# Reshaping a nanobody against the loops of a ribonuclease P protein

The surface this nanobody covers is made almost entirely of loops. It is rich in proline and alanine, with a few charged side chains and a small piece of helix. It belongs to the ribonuclease P protein component from Hyphomicrobiales, part of the enzyme that trims precursor tRNAs.

Target sequence: MPKIADGLDVMRRRADFVAATRDAVKIGGPLVGLQMRDRSDPAAPPRVGFTVTKRVGGAVERNRMKRRLRVAARLAIAPSARPGCDYVLVARRAVLDAEFARIVRDVGDALRRAHGRADRGPSDRASAAPPPPA

Starting nanobody (VHH): QVQLQESGGGLVQAGGSLRLSCAASGTTVSSVNTGWYRQAPGKEREFVATISKKGNTFYADSVKGRFTISRDNAKNTVYLQMNSLKPEDTAVYYCAVGRDDRTREDYWGQGTQVTVSS

Predicted starting complex, target first:
Amino acid sequence: MPKIADGLDVMRRRADFVAATRDAVKIGGPLVGLQMRDRSDPAAPPRVGFTVTKRVGGAVERNRMKRRLRVAARLAIAPSARPGCDYVLVARRAVLDAEFARIVRDVGDALRRAHGRADRGPSDRASAAPPPPA
Amino acid sequence: QVQLQESGGGLVQAGGSLRLSCAASGTTVSSVNTGWYRQAPGKEREFVATISKKGNTFYADSVKGRFTISRDNAKNTVYLQMNSLKPEDTAVYYCAVGRDDRTREDYWGQGTQVTVSS
Repeated sequence: MPKIADGLDVMRRRADFVAATRDAVKIGGPLVGLQMRDRSDPAAPPRVGFTVTKRVGGAVERNRMKRRLRVAARLAIAPSARPGCDYVLVARRAVLDAEFARIVRDVGDALRRAHGRADRGPSDRASAAPPPPA
Repeated sequence: QVQLQESGGGLVQAGGSLRLSCAASGTTVSSVNTGWYRQAPGKEREFVATISKKGNTFYADSVKGRFTISRDNAKNTVYLQMNSLKPEDTAVYYCAVGRDDRTREDYWGQGTQVTVSS
């Protein structure tokens, strides 16, 4: 079950969501927030997670938002996801009824910004990808 | 200590196939995640494919549908089957085993050259 697309695993453990909140690059966006955590494991497949809190809707509404974000992640995250990274989409209520193409675009924009920030940060060193052998 | 030995590289015509092997010692390939990376001259190293210890696979978009990563636990070896090769696949290919939740060490092979002529 729990693959979104193309080997992109779904995060399930609460500890992984806590780590993503604590140790992530965080990008805000109009429809979604994105938390990106680099686990510094170059051989691990990427994972995606979804945070849709009770503050943004009731159970039926939250399930719809989560379903829309799962498809958006397949389209916008999976093609450019990096090994060893966790990507958590944090829903805003607007996801419920926004035009789907806009959701995909905003997720993609957040991903590009997260990757750009990570590439400029101190974690772009050896723990992400060691230098090639001589 | 963990050691990785790559093999299977060489010169091949565009459209051809190669199978790369990454034989591991000092670890069991079923207990670690394993990945393939490549680096062309003058370019940054880029991700190619991974296989998790549970057997889940993930591919870079540029190789998806053409390359297949697999694992043979009995031989303690991870493979990269490369089909429909293109000149832009020319690179040194490296295998790596990475950390799980508890380890802090990554291990890399020496690399094997793949050259795809047009």

All structures and outcomes here come from computation, with no affinity ever measured. Positions are numbered sequentially along each chain, without an antibody numbering scheme. Each step alters the current lead, the best design so far, and is compared with it. The starting nanobody has no reliably modelled position on the target.

## Step 1: R to K at position 99

Problem: Does exchanging one positive side chain for another in CDR3 matter?

Solution: The variant is a better predicted binder and becomes the current lead. The nanobody now has a defined placement, with its K99 hydrogen bonding to the backbone of target S40. Lysine's slimmer tip may fit more easily, though there is no trustworthy arginine pose to compare.

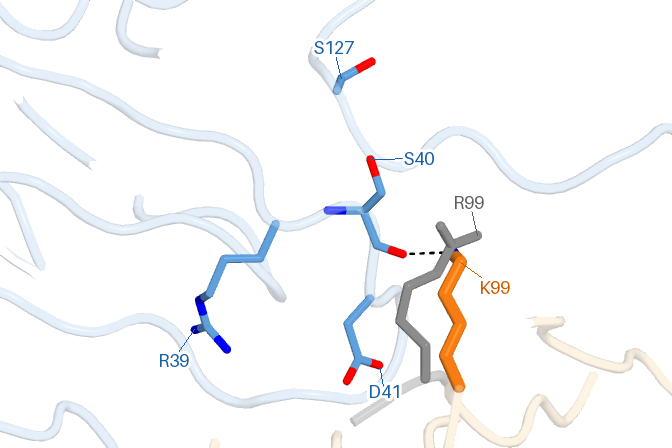
R to K at position 99 near target S40 and D41, with the old side chain gray, the new one orange and target residues blue. Only one of the repeated predictions is pictured each time, with dashes for its possible hydrogen bonds; the text counts only contacts that most of the models share.

## Step 2: G to W at position 35, I to Q at position 51

Problem: What comes of a large aromatic in CDR1 and a polar amide in CDR2?

Solution: The predicted effect is strongly negative. Both original residues graze target A43, and the variant cannot be placed reliably. Tryptophan may need room that glycine leaves free, or glutamine may disturb the nanobody's own packing.

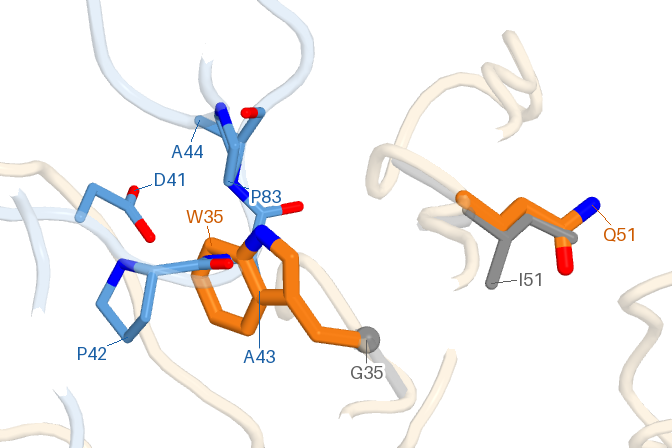
G to W at position 35 and I to Q at position 51, laid onto the earlier pose near target P42 and A43.

## Step 3: F to M at position 58, A to W at position 96

Problem: How does a flexible CDR2 side chain fare alongside a bulkier CDR3?

Solution: This is a much poorer predicted binder. In the lead, F58 rests against target G7, P46 and A81, while A96 brushes target A43. The variant has no dependable pose, and lost ring contacts and crowding by tryptophan are both plausible causes.

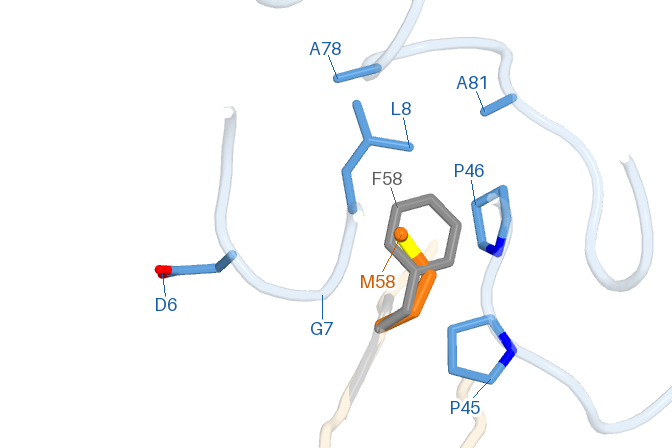
F to M at position 58, laid onto the earlier pose near target G7, P46 and A81.

## Step 4: N to H at position 56, F to L at position 58

Problem: What if CDR2 gains a ring at one position and loses one at another?

Solution: The pair is predicted to improve binding greatly, and both substitutions carry forward. Binder N56 hydrogen bonds to target K3, whereas H56 lies against target D6 and G7. L58 keeps phenylalanine's contacts with target P46 and A81, leaves G7, and reaches R82 and P83.

The whole nanobody shifts. Its T50 meets target P83, its A96 meets target P42, and its K64 hydrogen bonds to the backbone of target P79. Binder N33 loses its hold on target D41 and A44, as does binder S52 on target P45. Leucine may nestle better among the prolines, but neither substitution can be credited alone.

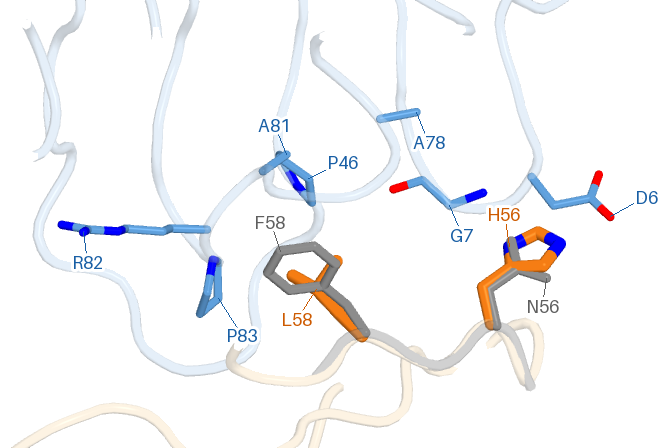
N to H at position 56 and F to L at position 58 near target D6, G7, P46 and P83, with the old binder laid onto the new pose.

## Step 5: V to A at position 97

Problem: What does trimming a valine at the base of CDR3 do?

Solution: It is predicted to impair binding severely. Binder V97 only skims target P42, yet with alanine the pose becomes uncertain. So light a contact hardly explains this, and the branched side chain may instead support CDR3's shape.

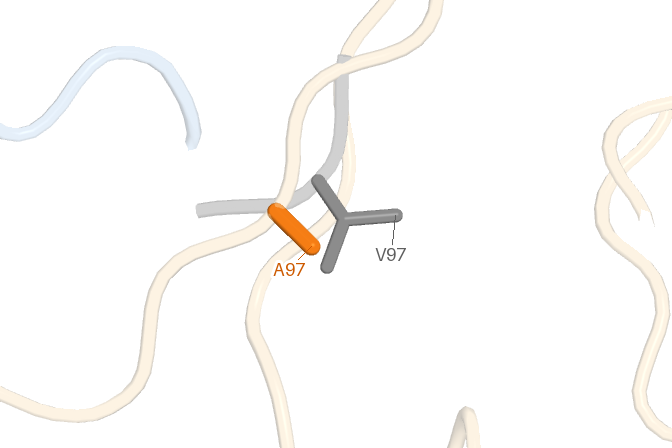
V to A at position 97, with no target residue close enough to be drawn.

## Step 6: H to D at position 56, L to F at position 58

Problem: How does CDR2 respond to an acid and the return of phenylalanine?

Solution: The predicted effect is negative and large. Binder D56 trades histidine's contacts with target D6 and G7 for a salt bridge to target K3, but sits near the like-charged target D9. F58 regains target G7 and loses R82 and P83. The pose shifts, reversing step 4's gains and losses elsewhere. A new salt bridge does not appear to compensate for that rearrangement.

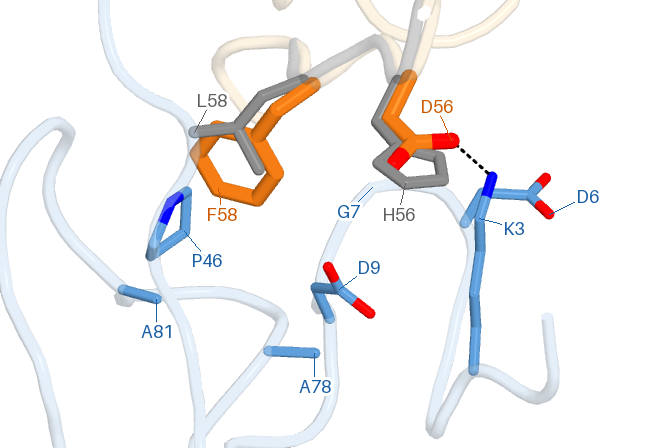
H to D at position 56 and L to F at position 58 near target K3, D9 and P46, with the old binder laid onto the new pose.

## Step 7: E to K at position 105, D to P at position 106

Problem: What follows from replacing neighbouring CDR3 acids with lysine and proline?

Solution: The result is a better predicted binder, and both substitutions join the current lead. Position 105 has no stable target contact either way, and position 106 lies against target P42 before and after, so the contacts leave the gain unexplained. Proline could stiffen the loop, or shedding negative charge could help near target D41.

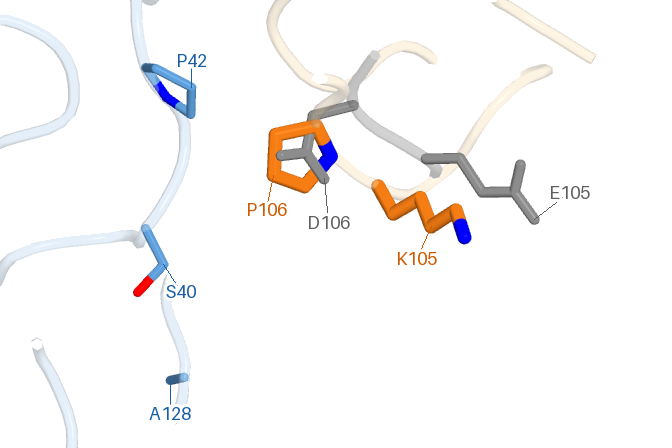
E to K at position 105 and D to P at position 106 near target S40, P42 and A128.

## Step 8: N to L at position 33

Problem: How does a hydrophobe of similar size compare with this CDR1 asparagine?

Solution: Leucine makes a far poorer predicted binder. Binder N33 sits against target A43 and A44, and the variant has no reliable placement. Alanines might seem to invite a greasy partner, but their backbone is polar and may suit an amide better.

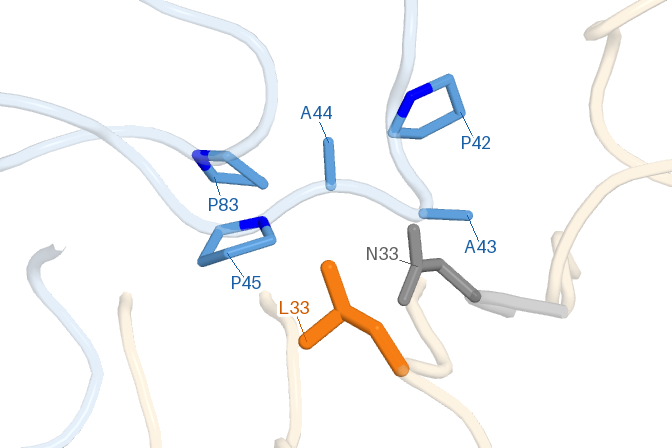
N to L at position 33 near target A43 and A44.

## Step 9: S to D at position 52, L to I at position 58

Problem: What do an added acid and a leucine isomer do in CDR2?

Solution: Together they are predicted to impair binding sharply. Binder D52 presses more closely on target P45 than serine does, while I58 keeps target P46 but loses P83. Binder K99 also loses the packing and backbone hydrogen bond it has by now with target D41. Either a charge against proline or isoleucine's different branching could be responsible.

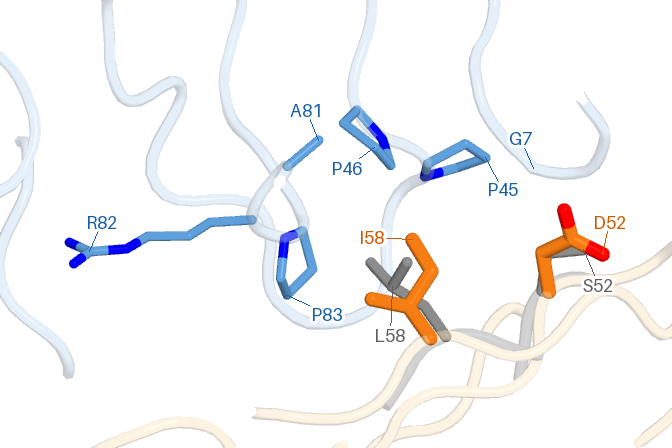
S to D at position 52 and L to I at position 58 near target P45, P46 and P83.

## Step 10: N to Y at position 33

Problem: What about an aromatic with a polar tip at this CDR1 position?

Solution: The predicted effect is heavily negative. Asparagine's fit against target A43 and A44 again gives way to an uncertain pose. Taken with leucine, this suggests that the site wants a side chain both compact and polar.

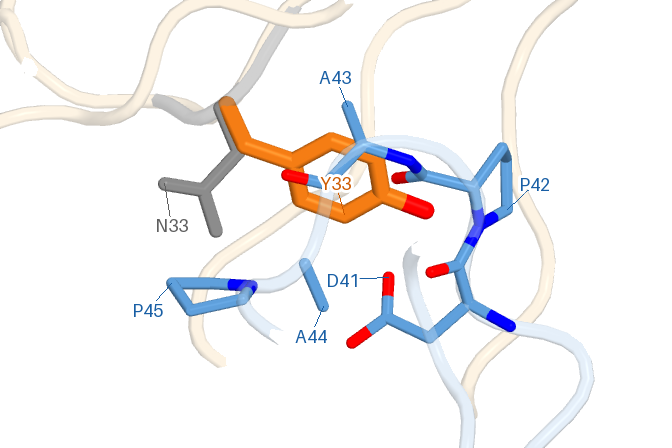
N to Y at position 33, laid onto the earlier pose near target A43 and A44.

## Step 11: K to S at position 99

Problem: How does a short, neutral side chain compare with this CDR3 lysine?

Solution: Serine gives a poorer predicted binder. K99 lies along target D41 and makes a backbone hydrogen bond with it, while S99 is scarcely in contact. Binder D100 also comes near target D41, and binder R102 near target R37, pairing like charges. Lysine may hold the loop in a more favorable arrangement.

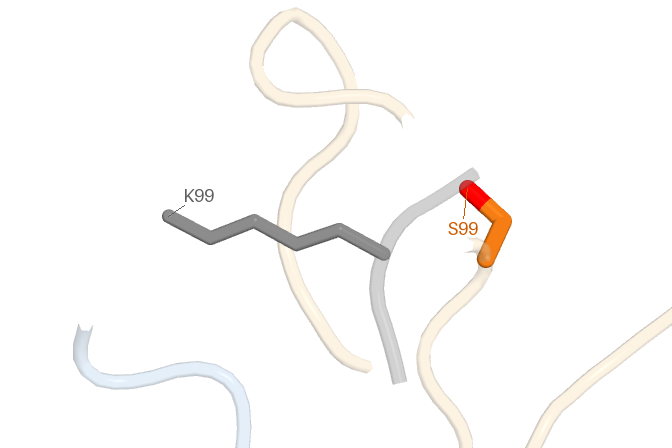
K to S at position 99, with the old binder laid onto the new pose and no target residue close enough to be drawn.

## Step 12: G to L at position 35

Problem: What happens when this CDR1 glycine alone gains a side chain?

Solution: The variant is a much poorer predicted binder. Binder G35 just reaches target A43, and with leucine no convincing pose emerges. Crowding is the likely reason, which also fits the tryptophan variant in step 2.

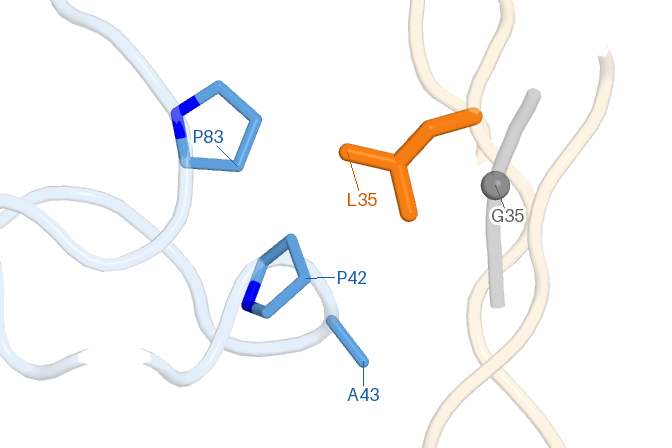
G to L at position 35 near target P42, A43 and P83.

## Step 13: T to Y at position 50, G to S at position 98

Problem: What do a CDR2 aromatic and a small CDR3 hydroxyl bring?

Solution: The predicted effect is positive, and the current lead takes both. Binder Y50 covers target A43 and P83 as threonine does, but with a ring, a natural partner for proline. S98 hydrogen bonds to target D41, where glycine only grazes D41 and P42.

Binder N33 and Y37 gain hydrogen bonds to the backbone of target A43 and P42 respectively, and binder K64 gains one to target S80. Binder L58 lets go of target P83, and binder K99 of target D41. Either substitution, or both, could drive the gain.

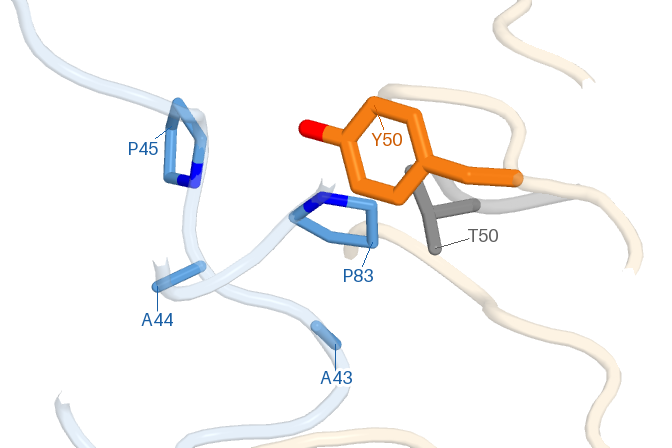
T to Y at position 50 near target A43 and P83.

## Step 14: Y to M at position 50, S to M at position 98

Problem: How does methionine fare at both positions?

Solution: It is predicted to impair binding greatly. The variant has no trustworthy pose. It lacks both the ring against target A43 and P83 and the hydroxyl that bonds to target D41, so either loss may matter.

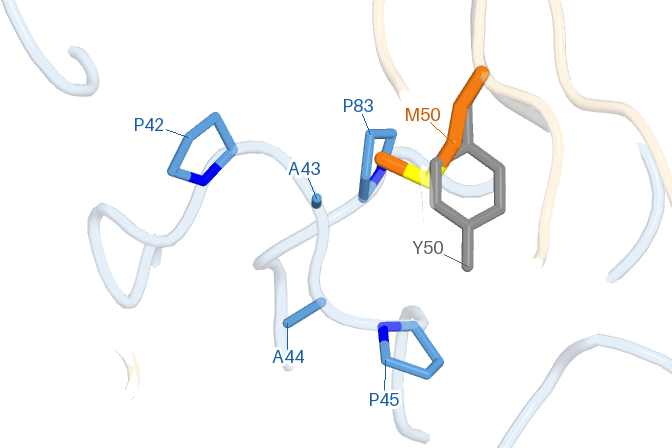
Y to M at position 50, laid onto the earlier pose near target A43 and P83.

## Step 15: V to M at position 97, P to M at position 106

Problem: What do methionines near the two ends of CDR3 do?

Solution: They make a far poorer predicted binder. In the lead, V97 brushes target A43 and P106 rests on target P42, but the variant cannot be placed with confidence. Replacing constrained residues with flexible ones may loosen the loop.

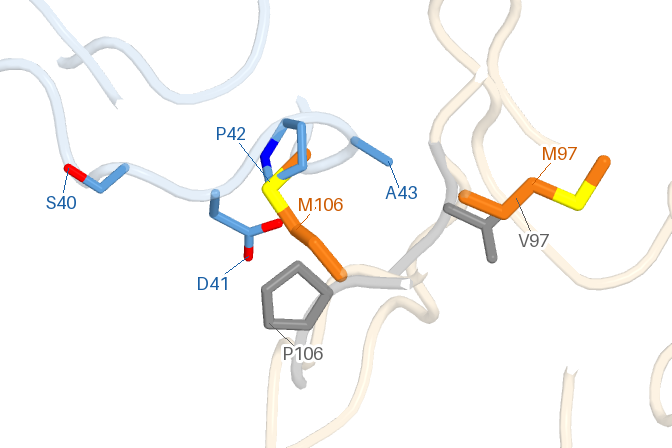
V to M at position 97 and P to M at position 106, laid onto the earlier pose near target P42 and A43.

## Step 16: R to F at position 104

Problem: What happens when an aromatic replaces this CDR3 arginine?

Solution: The predicted effect is sharply negative. Binder R104 lies against target D41 and forms a salt bridge with it, while F104 finds no lasting partner. Binder D100 now meets target P45, and binder R102 approaches the like-charged target R13. The lost charge pairing is the simplest explanation.

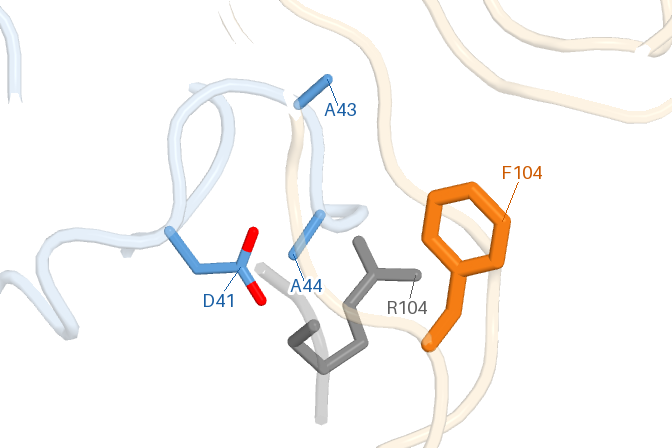
R to F at position 104 near target D41, A43 and A44.

## Step 17: V to I at position 97

Problem: What does one extra carbon at the base of CDR3 change?

Solution: The predicted effect is about neutral, so the current lead keeps valine. Binder V97 skims target A43, and I97 skims both P42 and A43. Valine and isoleucine both branch next to the backbone, unlike alanine and methionine, so that shape may be what matters.

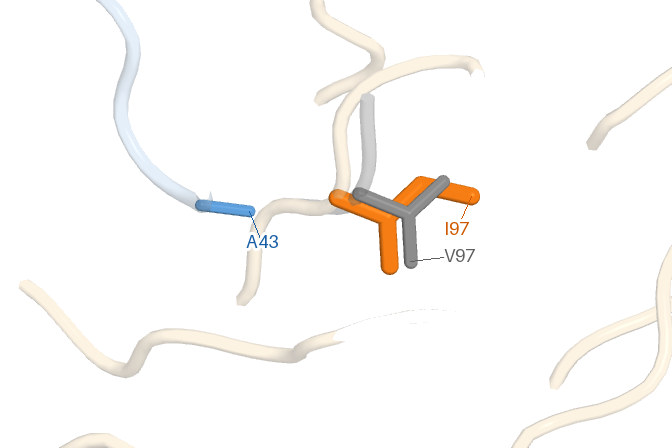
V to I at position 97 near target A43.

## Step 18: A to L at position 96, R to W at position 104

Problem: How does CDR3 take to larger hydrophobes at these positions?

Solution: They are predicted to impair binding severely, leaving no reliable pose. Binder A96 fits against target P42, where leucine may be too big. Tryptophan, like phenylalanine, cannot reproduce R104's salt bridge to target D41, which alone might account for the result.

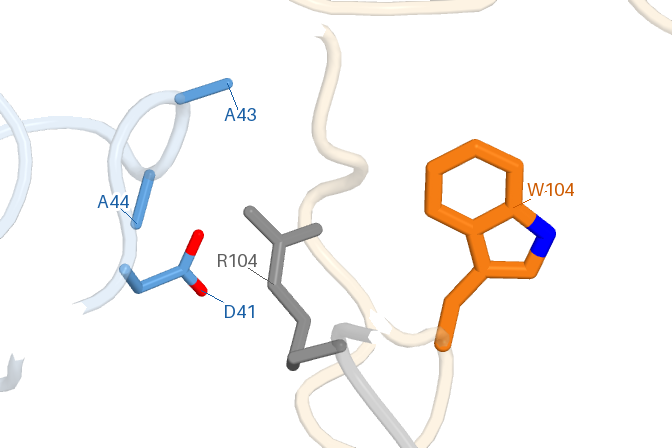
R to W at position 104, laid onto the earlier pose near target D41, A43 and A44.

## The overall best design

The step 13 design is a far better predicted binder than the start and has a confidently modelled interface. It carries Y50, H56, L58, S98, K99, K105 and P106.

Final sequence: QVQLQESGGGLVQAGGSLRLSCAASGTTVSSVNTGWYRQAPGKEREFVAYISKKGHTLYADSVKGRFTISRDNAKNTVYLQMNSLKPEDTAVYYCAVSKDDRTRKPYWGQGTQVTVSS

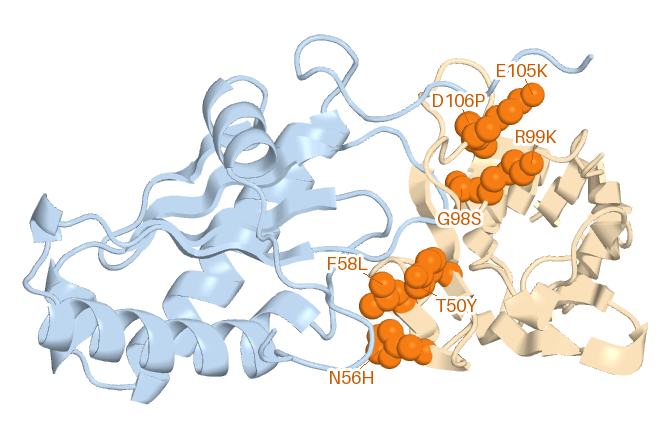
The whole final complex, with the target pale blue, the binder pale orange and side chains that differ from the start as orange spheres.

## What this target wants from a binder

The predictions favor a close fit around target D41, P42 and A43. Target D41 takes a positive partner in binder R104 and a small hydroxyl in binder S98. Target P42 is enclosed by binder Y37, A96, P106 and W108, while the compact amide of binder N33 bonds to the backbone of target A43.

In CDR2, the favored set is Y50 against target A43 and P83, H56 against target D6 and G7, and L58 against target P46, although each arrived as part of a pair. The unaltered framework extends the modelled interface. Its F47 meets target R82 and P83, its K64 bonds to target S80, and its Q39, R45 and W108 engage the target's tail from A128 to P131.

Within the binder, the predictions also favor glycine at 35, valine or isoleucine at 97, and lysine at 99. They argue against leucine or tyrosine at 33, bulk at 35, trimming 97, and trading the charge at 104 for an aromatic. Larger residues at 96 and acids at 52 or 56 also look risky, though these appear only alongside other substitutions.